The target is the bacterial ribonuclease VapC: MKIVADTSAFIAILQKEQDADIYRQTLMEAEKILVSTATAVELHIVVTSRLGAEGILRFNHLLAQPLFEIMPVDVQQMALANQAYERFGKGRHPARLNYGDLFSYALAKSRNLPLLFKGDDFSKTDLVSCL

We start from this nanobody, with residues numbered sequentially along the chain: EVQLVESGGGTVQPGGSLRLSCEVSGTDISTVFTGWDRQAPGKQRELVATITRSGRTYYADSVKGRFAISRDKDKNTVYLEMNNLKPEDTAVYYCDVQNLFPPGSLVDVSWGQGTQVTVSS

This is the structural model for those sequences.
């Protein structure tokens, strides 16, 4: 199964949340994991902040694996992200999508793929969940 | 503790071939991802080839069609066959073992000490 992964899925694992196992299993079983370049930058910040230089070295090696495909944000995705903000954005809708969420949304929407995420935000959108 | 010992590096002329070996101890290579990285002087380390737990193989574009990764599960050893070598393949080659998404972490990575490959005319 090809999936898009949001930052929140990786954070669930890093924070050792009670449901971390289902996120790990879903990522391990995916045929391909698409990650927006915007999401990858967000993850770089989070991993560097939590784990330092040694952690980011290992994380970069993980993302280099062929299981992952890092997808550039293009003009089509920008339009989808803008529309997602107008429809589901923070302060506008119960989904409360923030800036980073918009890029995971845009990638999943543009590729017509399910999204792996944690939390209530994306569940209140029109995206298909991996879980 | 996972330990990796690379061997088989050396100096060859352009167009030549080498076979690298990586003996792994402390983990079963059939339960993890294994691969080869390389680092040329002044450059960042790059993933060259990988083999998944199920045996699926992947290659960097720069080596596709010239390099072949394989493993012998009975010997717990990973190989890299390098053919039609070019000067730009000159680098230290490192074996790696990756456990993806272990409990409490996104990845555990172990590297070997590296073996030098030099391609010179």

All structures and binding effects described here are computed predictions, not laboratory measurements.

Our first design, P102S+L106T, is predicted to be very harmful. In the starting binder's CDR3 loop, L106 nestles among the target's F10, I13, L14 and F59, while P102 grazes target R24. The variant has no reliable placement, perhaps because small, polar threonine suits that greasy patch poorly. The start remains the current lead.

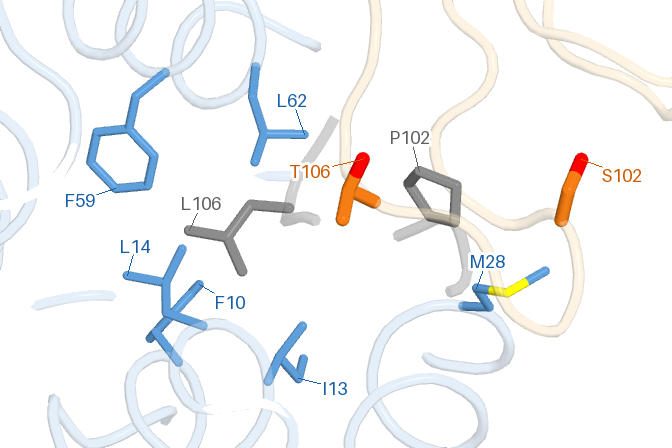
P102S+L106T is overlaid on the earlier pose, with old side chains gray, new ones orange, and target residues, including F10, I13, L14 and F59, blue. These views use one predicted model apiece and draw its polar contacts as dashes; the discussion ignores those that don't recur across predictions.

Next, T50V+S105R is predicted to be harmless, with no gain. Valine keeps threonine's contact with target P66 but cannot form its hydrogen bond to Q65, so that bond looks dispensable. Binder position 105 only brushes target I13 either way. We keep neither replacement.

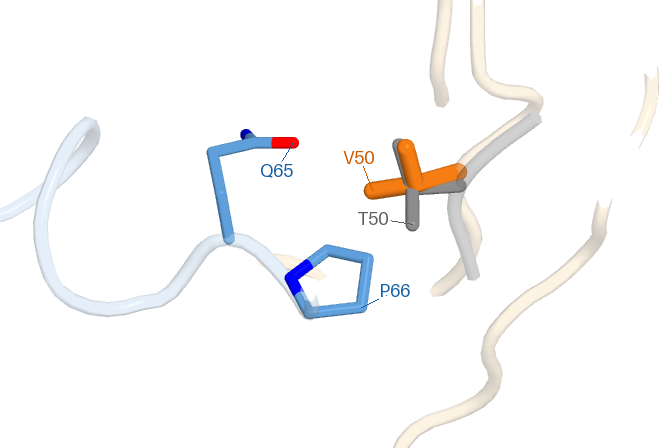
T50V is shown beside target Q65 and P66.

L100F+P103G comes out far behind in the prediction. Binder L100 originally rests on target L62, and P103 on target R24, but now the complex is uncertain. The ring may crowd its neighbors, or glycine may loosen the loop.

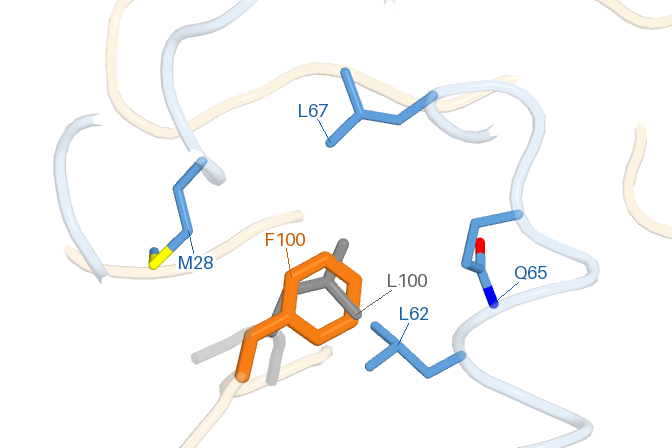
L100F appears with target M28, L62, Q65 and L67.

T50W+V109N is expected to hurt badly. Bulky tryptophan replaces the threonine beside target Q65 and P66, and polar asparagine replaces the valine against target R58. Crowding or lost packing could be responsible, but no dependable structure emerges to tell us.

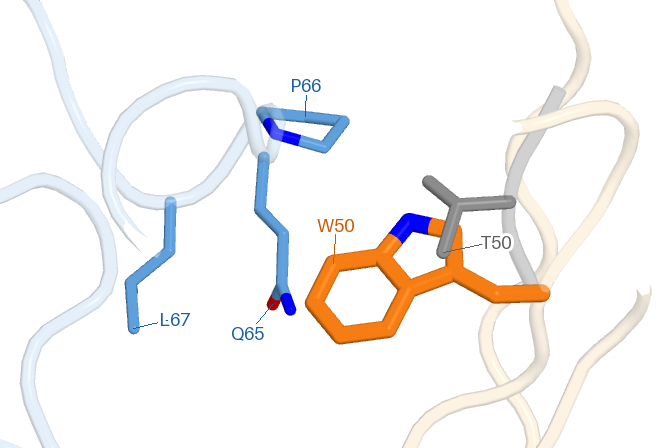
T50W is drawn with target Q65, P66 and L67.

With L106V+V107M, the result is computed to be unfavorable. Shortening binder residue 106 loses target F10, while methionine at 107 keeps target R58 and L62 and adds F59. Binder D37 also stops pressing on target H61. The added contact apparently cannot repay these losses.

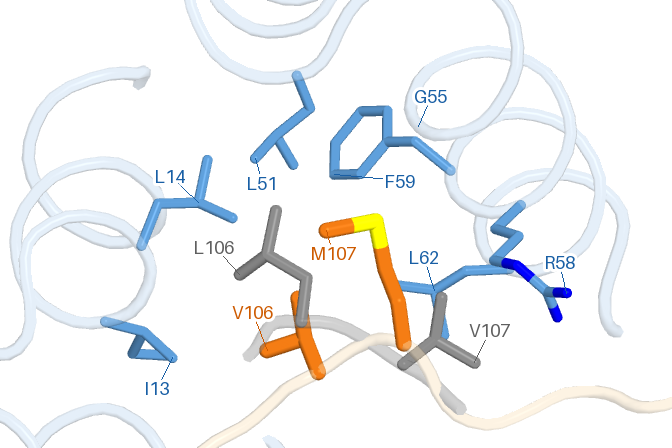
L106V+V107M is shown among target I13, L14, R58, F59 and L62.

T50R+Y58S is predicted to be strongly harmful. Both original CDR2 residues lean on target P66, and without them the binder finds no convincing position. Serine probably cannot cover a proline as an aromatic ring does, and arginine may be too long for position 50.

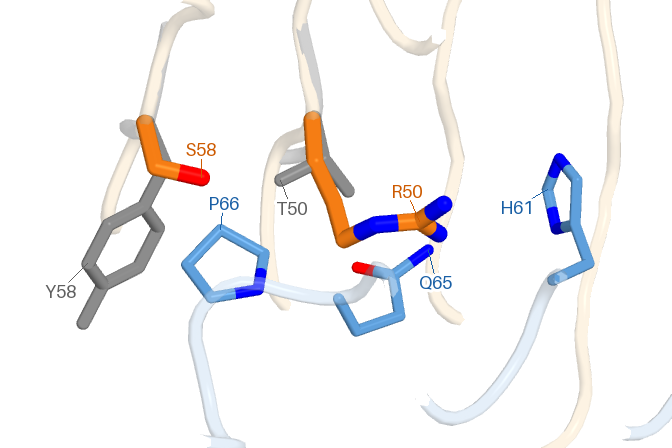
T50R+Y58S is laid onto the earlier pose near target H61, Q65 and P66.

The prediction puts L106I+V107E far behind. Isoleucine reshapes the side chain in the hydrophobic patch, and glutamate brings charge to where valine met target R58 and L62. You might imagine a salt bridge to that arginine, but no trustworthy pose supports one. Burying the charge may be too costly.

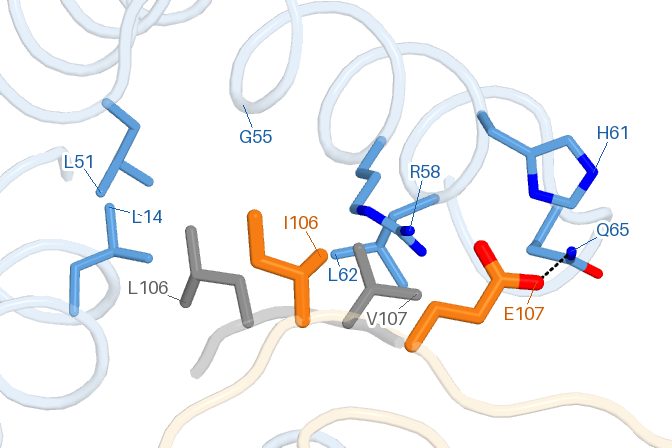
L106I+V107E appears with target L14, R58, H61 and L62.

R56S+Q98L is predicted to be helpful and becomes the current lead. Leucine gives up glutamine's hydrogen bonds to target H61 and Q65 but still lies against both. That histidine gains a hydrogen bond from binder D96 and contact with V109, while losing packing from D37. Serine drops a glancing contact with target E31. A nonpolar residue may suit position 98 better, though we cannot separate the two replacements.

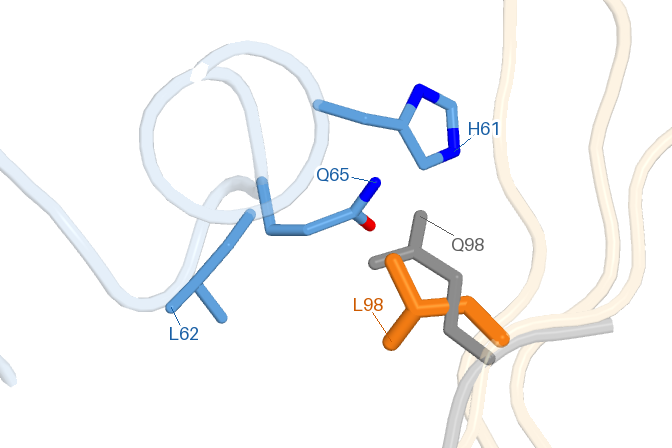
Q98L is drawn beside target H61, L62 and Q65.

P103D+V109T is computed to be highly unfavorable. In the current lead, the proline meets target R24 and the valine meets target R58 and H61. The variant cannot be placed with confidence, suggesting that these polar target residues are better served here by nonpolar packing, or that the loop needs its proline.

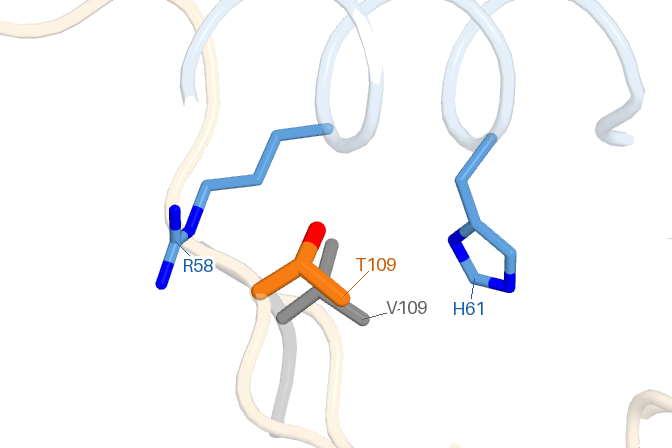
V109T is shown with target R58 and H61.

Y58R+L98I comes out about level in the prediction. The binder's new arginine keeps contact with target P66 and adds hydrogen bonds to the backbone of A64, Q65 and F68. Isoleucine holds target H61 but loses Q65. Further contacts appear elsewhere, yet a busier interface brings no predicted gain, and the current lead stays.

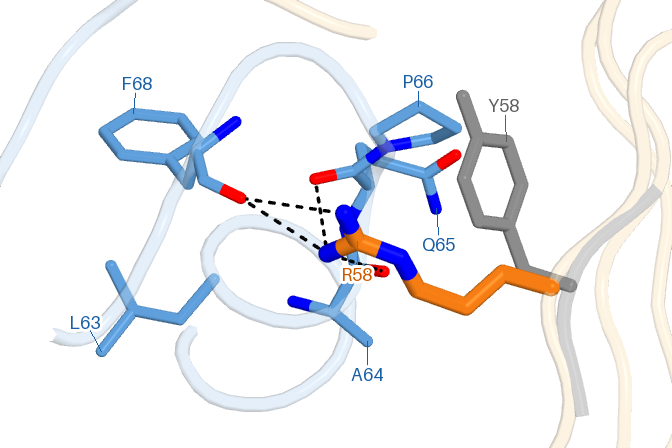
Y58R appears near target A64, Q65, P66 and F68, with the old binder laid onto the new pose.

G104A+L106I is expected to hurt. Alanine skims target K16 as glycine did, and isoleucine reaches the same residues as leucine, so the local contacts explain little. However, binder F101 loses its backbone hydrogen bond to target R24, which may reflect a shifted loop.

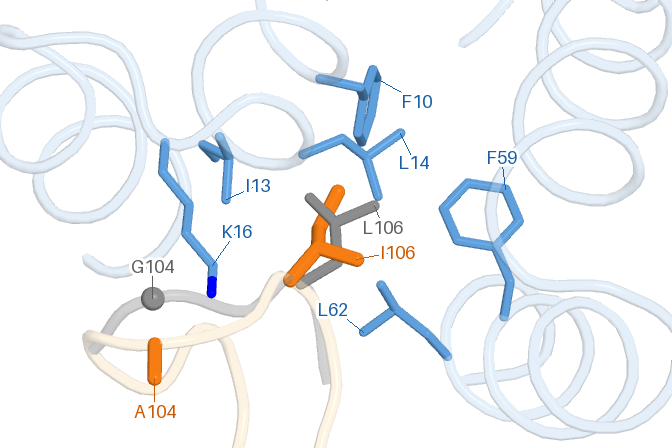
G104A+L106I is drawn with target F10, I13, L14, K16 and F59.

For F101Q+P103L, the predicted harm is large. Binder F101 normally spans target R24, L27, M28, L62 and F68, with P103 also against R24. No clear binding arrangement survives. Glutamine is probably a poor substitute in that mostly hydrophobic pocket, and losing proline may add to the damage.

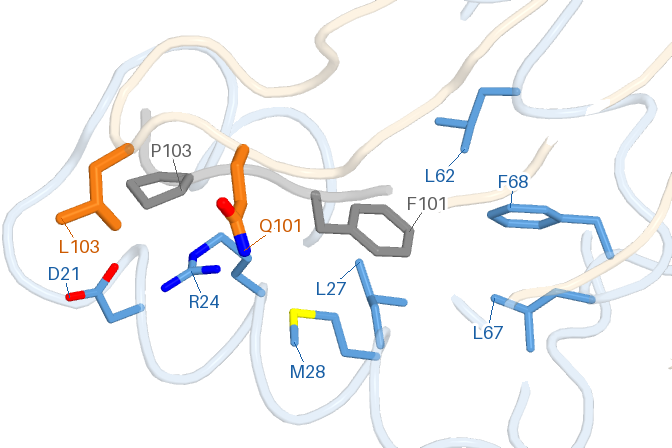
F101Q+P103L is overlaid on the earlier pose among target R24, L27, M28, L62 and F68.

F33Y+Y58H comes out ahead in the prediction, and we carry both forward. In CDR1, phenylalanine hardly reached target Q65, whereas tyrosine settles against Q65 and P66. Its hydroxyl may suit this partly polar surface. Histidine, meanwhile, keeps a ring on target P66.

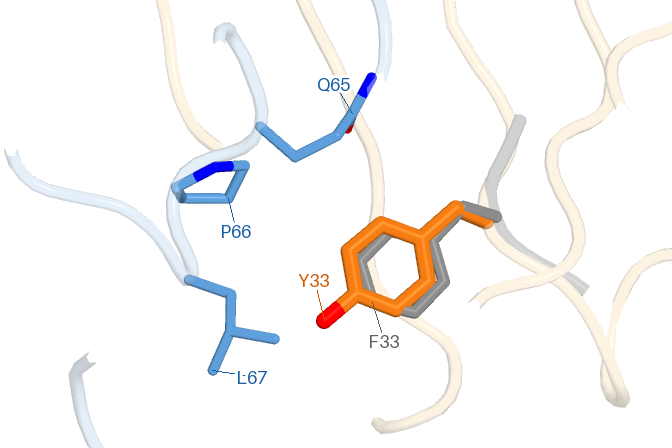
F33Y is shown beside target Q65, P66 and L67.

Y33K+P102E is expected to hurt severely. Lysine loses target P66 and only grazes Q65, and binder T50 lets go of both. Glutamate trades proline's backbone hydrogen bond with target R24 for a faint touch on I13. A new backbone bond between binder G104 and target I13 apparently cannot compensate.

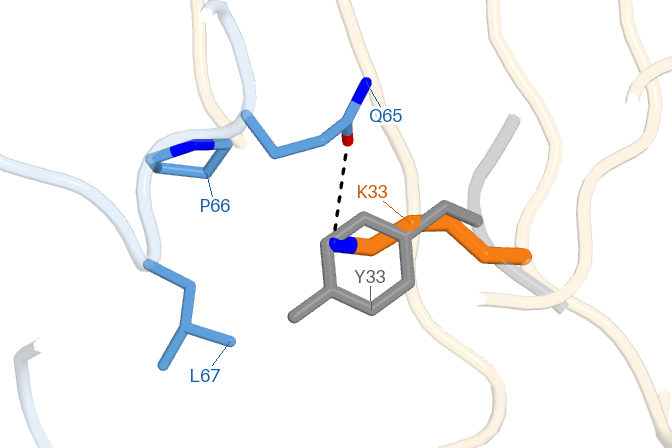
Y33K appears with target Q65, P66 and L67.

L98I+F101T falls far behind in the prediction. It alters the leucine against target H61 and Q65 and removes the pocket-filling ring, leaving the pose unresolved. Since L98I was tolerated alongside Y58R, the small, polar threonine is the likelier cause.

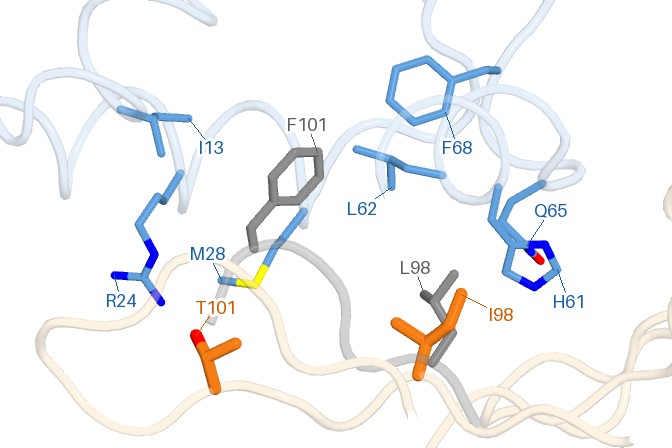
L98I+F101T is laid onto the earlier pose near target R24, M28, H61, L62, Q65 and F68.

H58Y+L100P is computed to be favorable and gives us a new current lead. The restored tyrosine sits on target P66, and proline, like the leucine in the previous lead, only brushes target M28 and L62. The gains lie elsewhere: binder F101 reaches target F10, binder L98 reaches target L62, and binder D37 again rests on target H61. Proline may be bracing the loop in a useful shape.

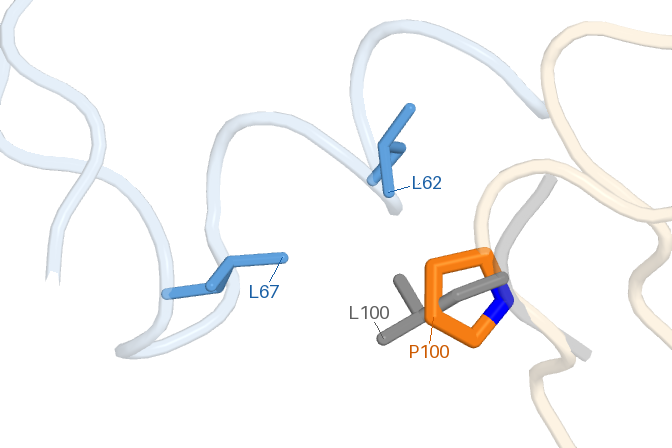
L100P is drawn with target L62 and L67.

T34S+Y58H is predicted to make little difference and is not kept. Binder position 34 has no lasting target contact before or after, and either ring covers target P66, although binder D37 loses its packing on target H61. If the rings are interchangeable, F33Y and L100P probably drove their respective gains.

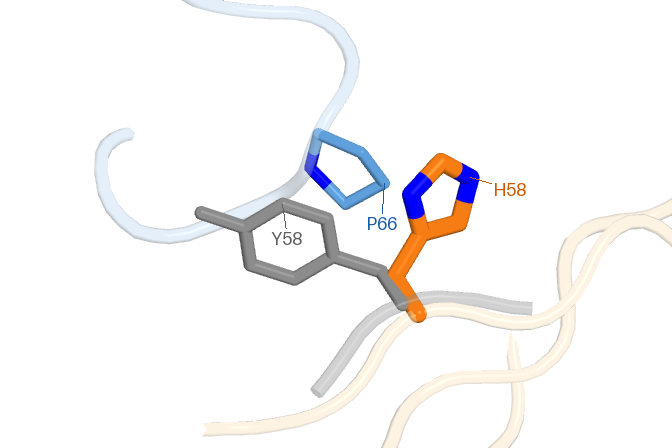
Y58H is shown against target P66.

Y58L+F101Q is predicted to be very harmful. It removes the ring on target P66 and the ring in the pocket around target M28 and F68, and no credible complex results. Every design replacing binder F101 fares this way, which points to that residue, although it is never changed alone.

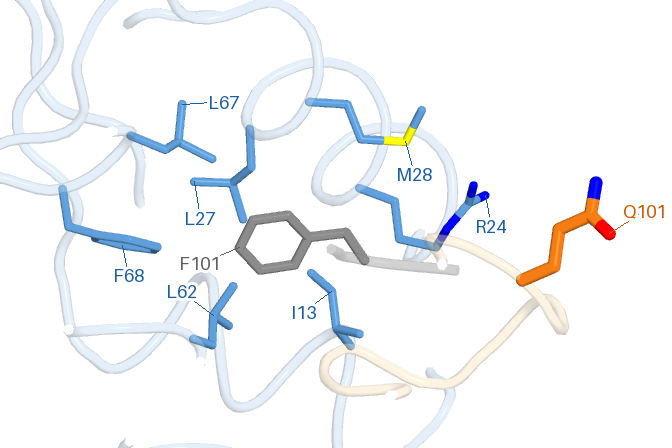
F101Q is overlaid on the earlier pose among target R24, L27, M28, L62 and F68.

The best design overall is therefore F33Y+R56S+Q98L+L100P, which comes out far ahead of the start in the prediction, with a confidently modelled interface: EVQLVESGGGTVQPGGSLRLSCEVSGTDISTVYTGWDRQAPGKQRELVATITRSGSTYYADSVKGRFAISRDKDKNTVYLEMNNLKPEDTAVYYCDVLNPFPPGSLVDVSWGQGTQVTVSS

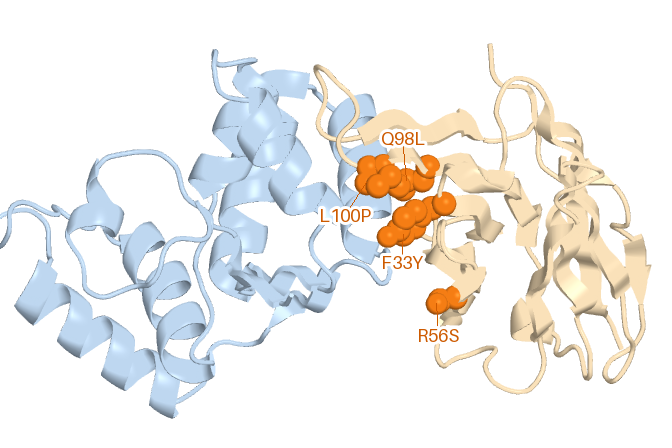
The final complex shows the target in pale blue and the binder in pale orange, with side chains that differ from the start as orange spheres.

So what does VapC want from a binder? The predictions favor a hydrophobic CDR3, with phenylalanine at 101 in the pocket around target L27, M28, L62 and F68, and leucine at 106 against target F10, I13, L14 and F59. They favor prolines at 100 and 103, plausibly for loop shape, and valines at 107 and 109 along target R58.

Around target H61, the preferred binder combines nonpolar L98 and W111 with hydrogen bonds from D37 and D96. At target Q65 and P66, it offers tyrosine at 33, leucine at 47, a small threonine or valine at 50, and tyrosine or histidine at 58, where arginine also appears tolerated.

Bearing in mind that the replacements came in pairs, the predictions argue against polar side chains at binder positions 101, 106, 107 and 109, beta-branched ones at 106, bulk at 50 and lysine at 33. They also give little reason to chase extra hydrogen bonds, since close nonpolar fit seems to matter more on this surface.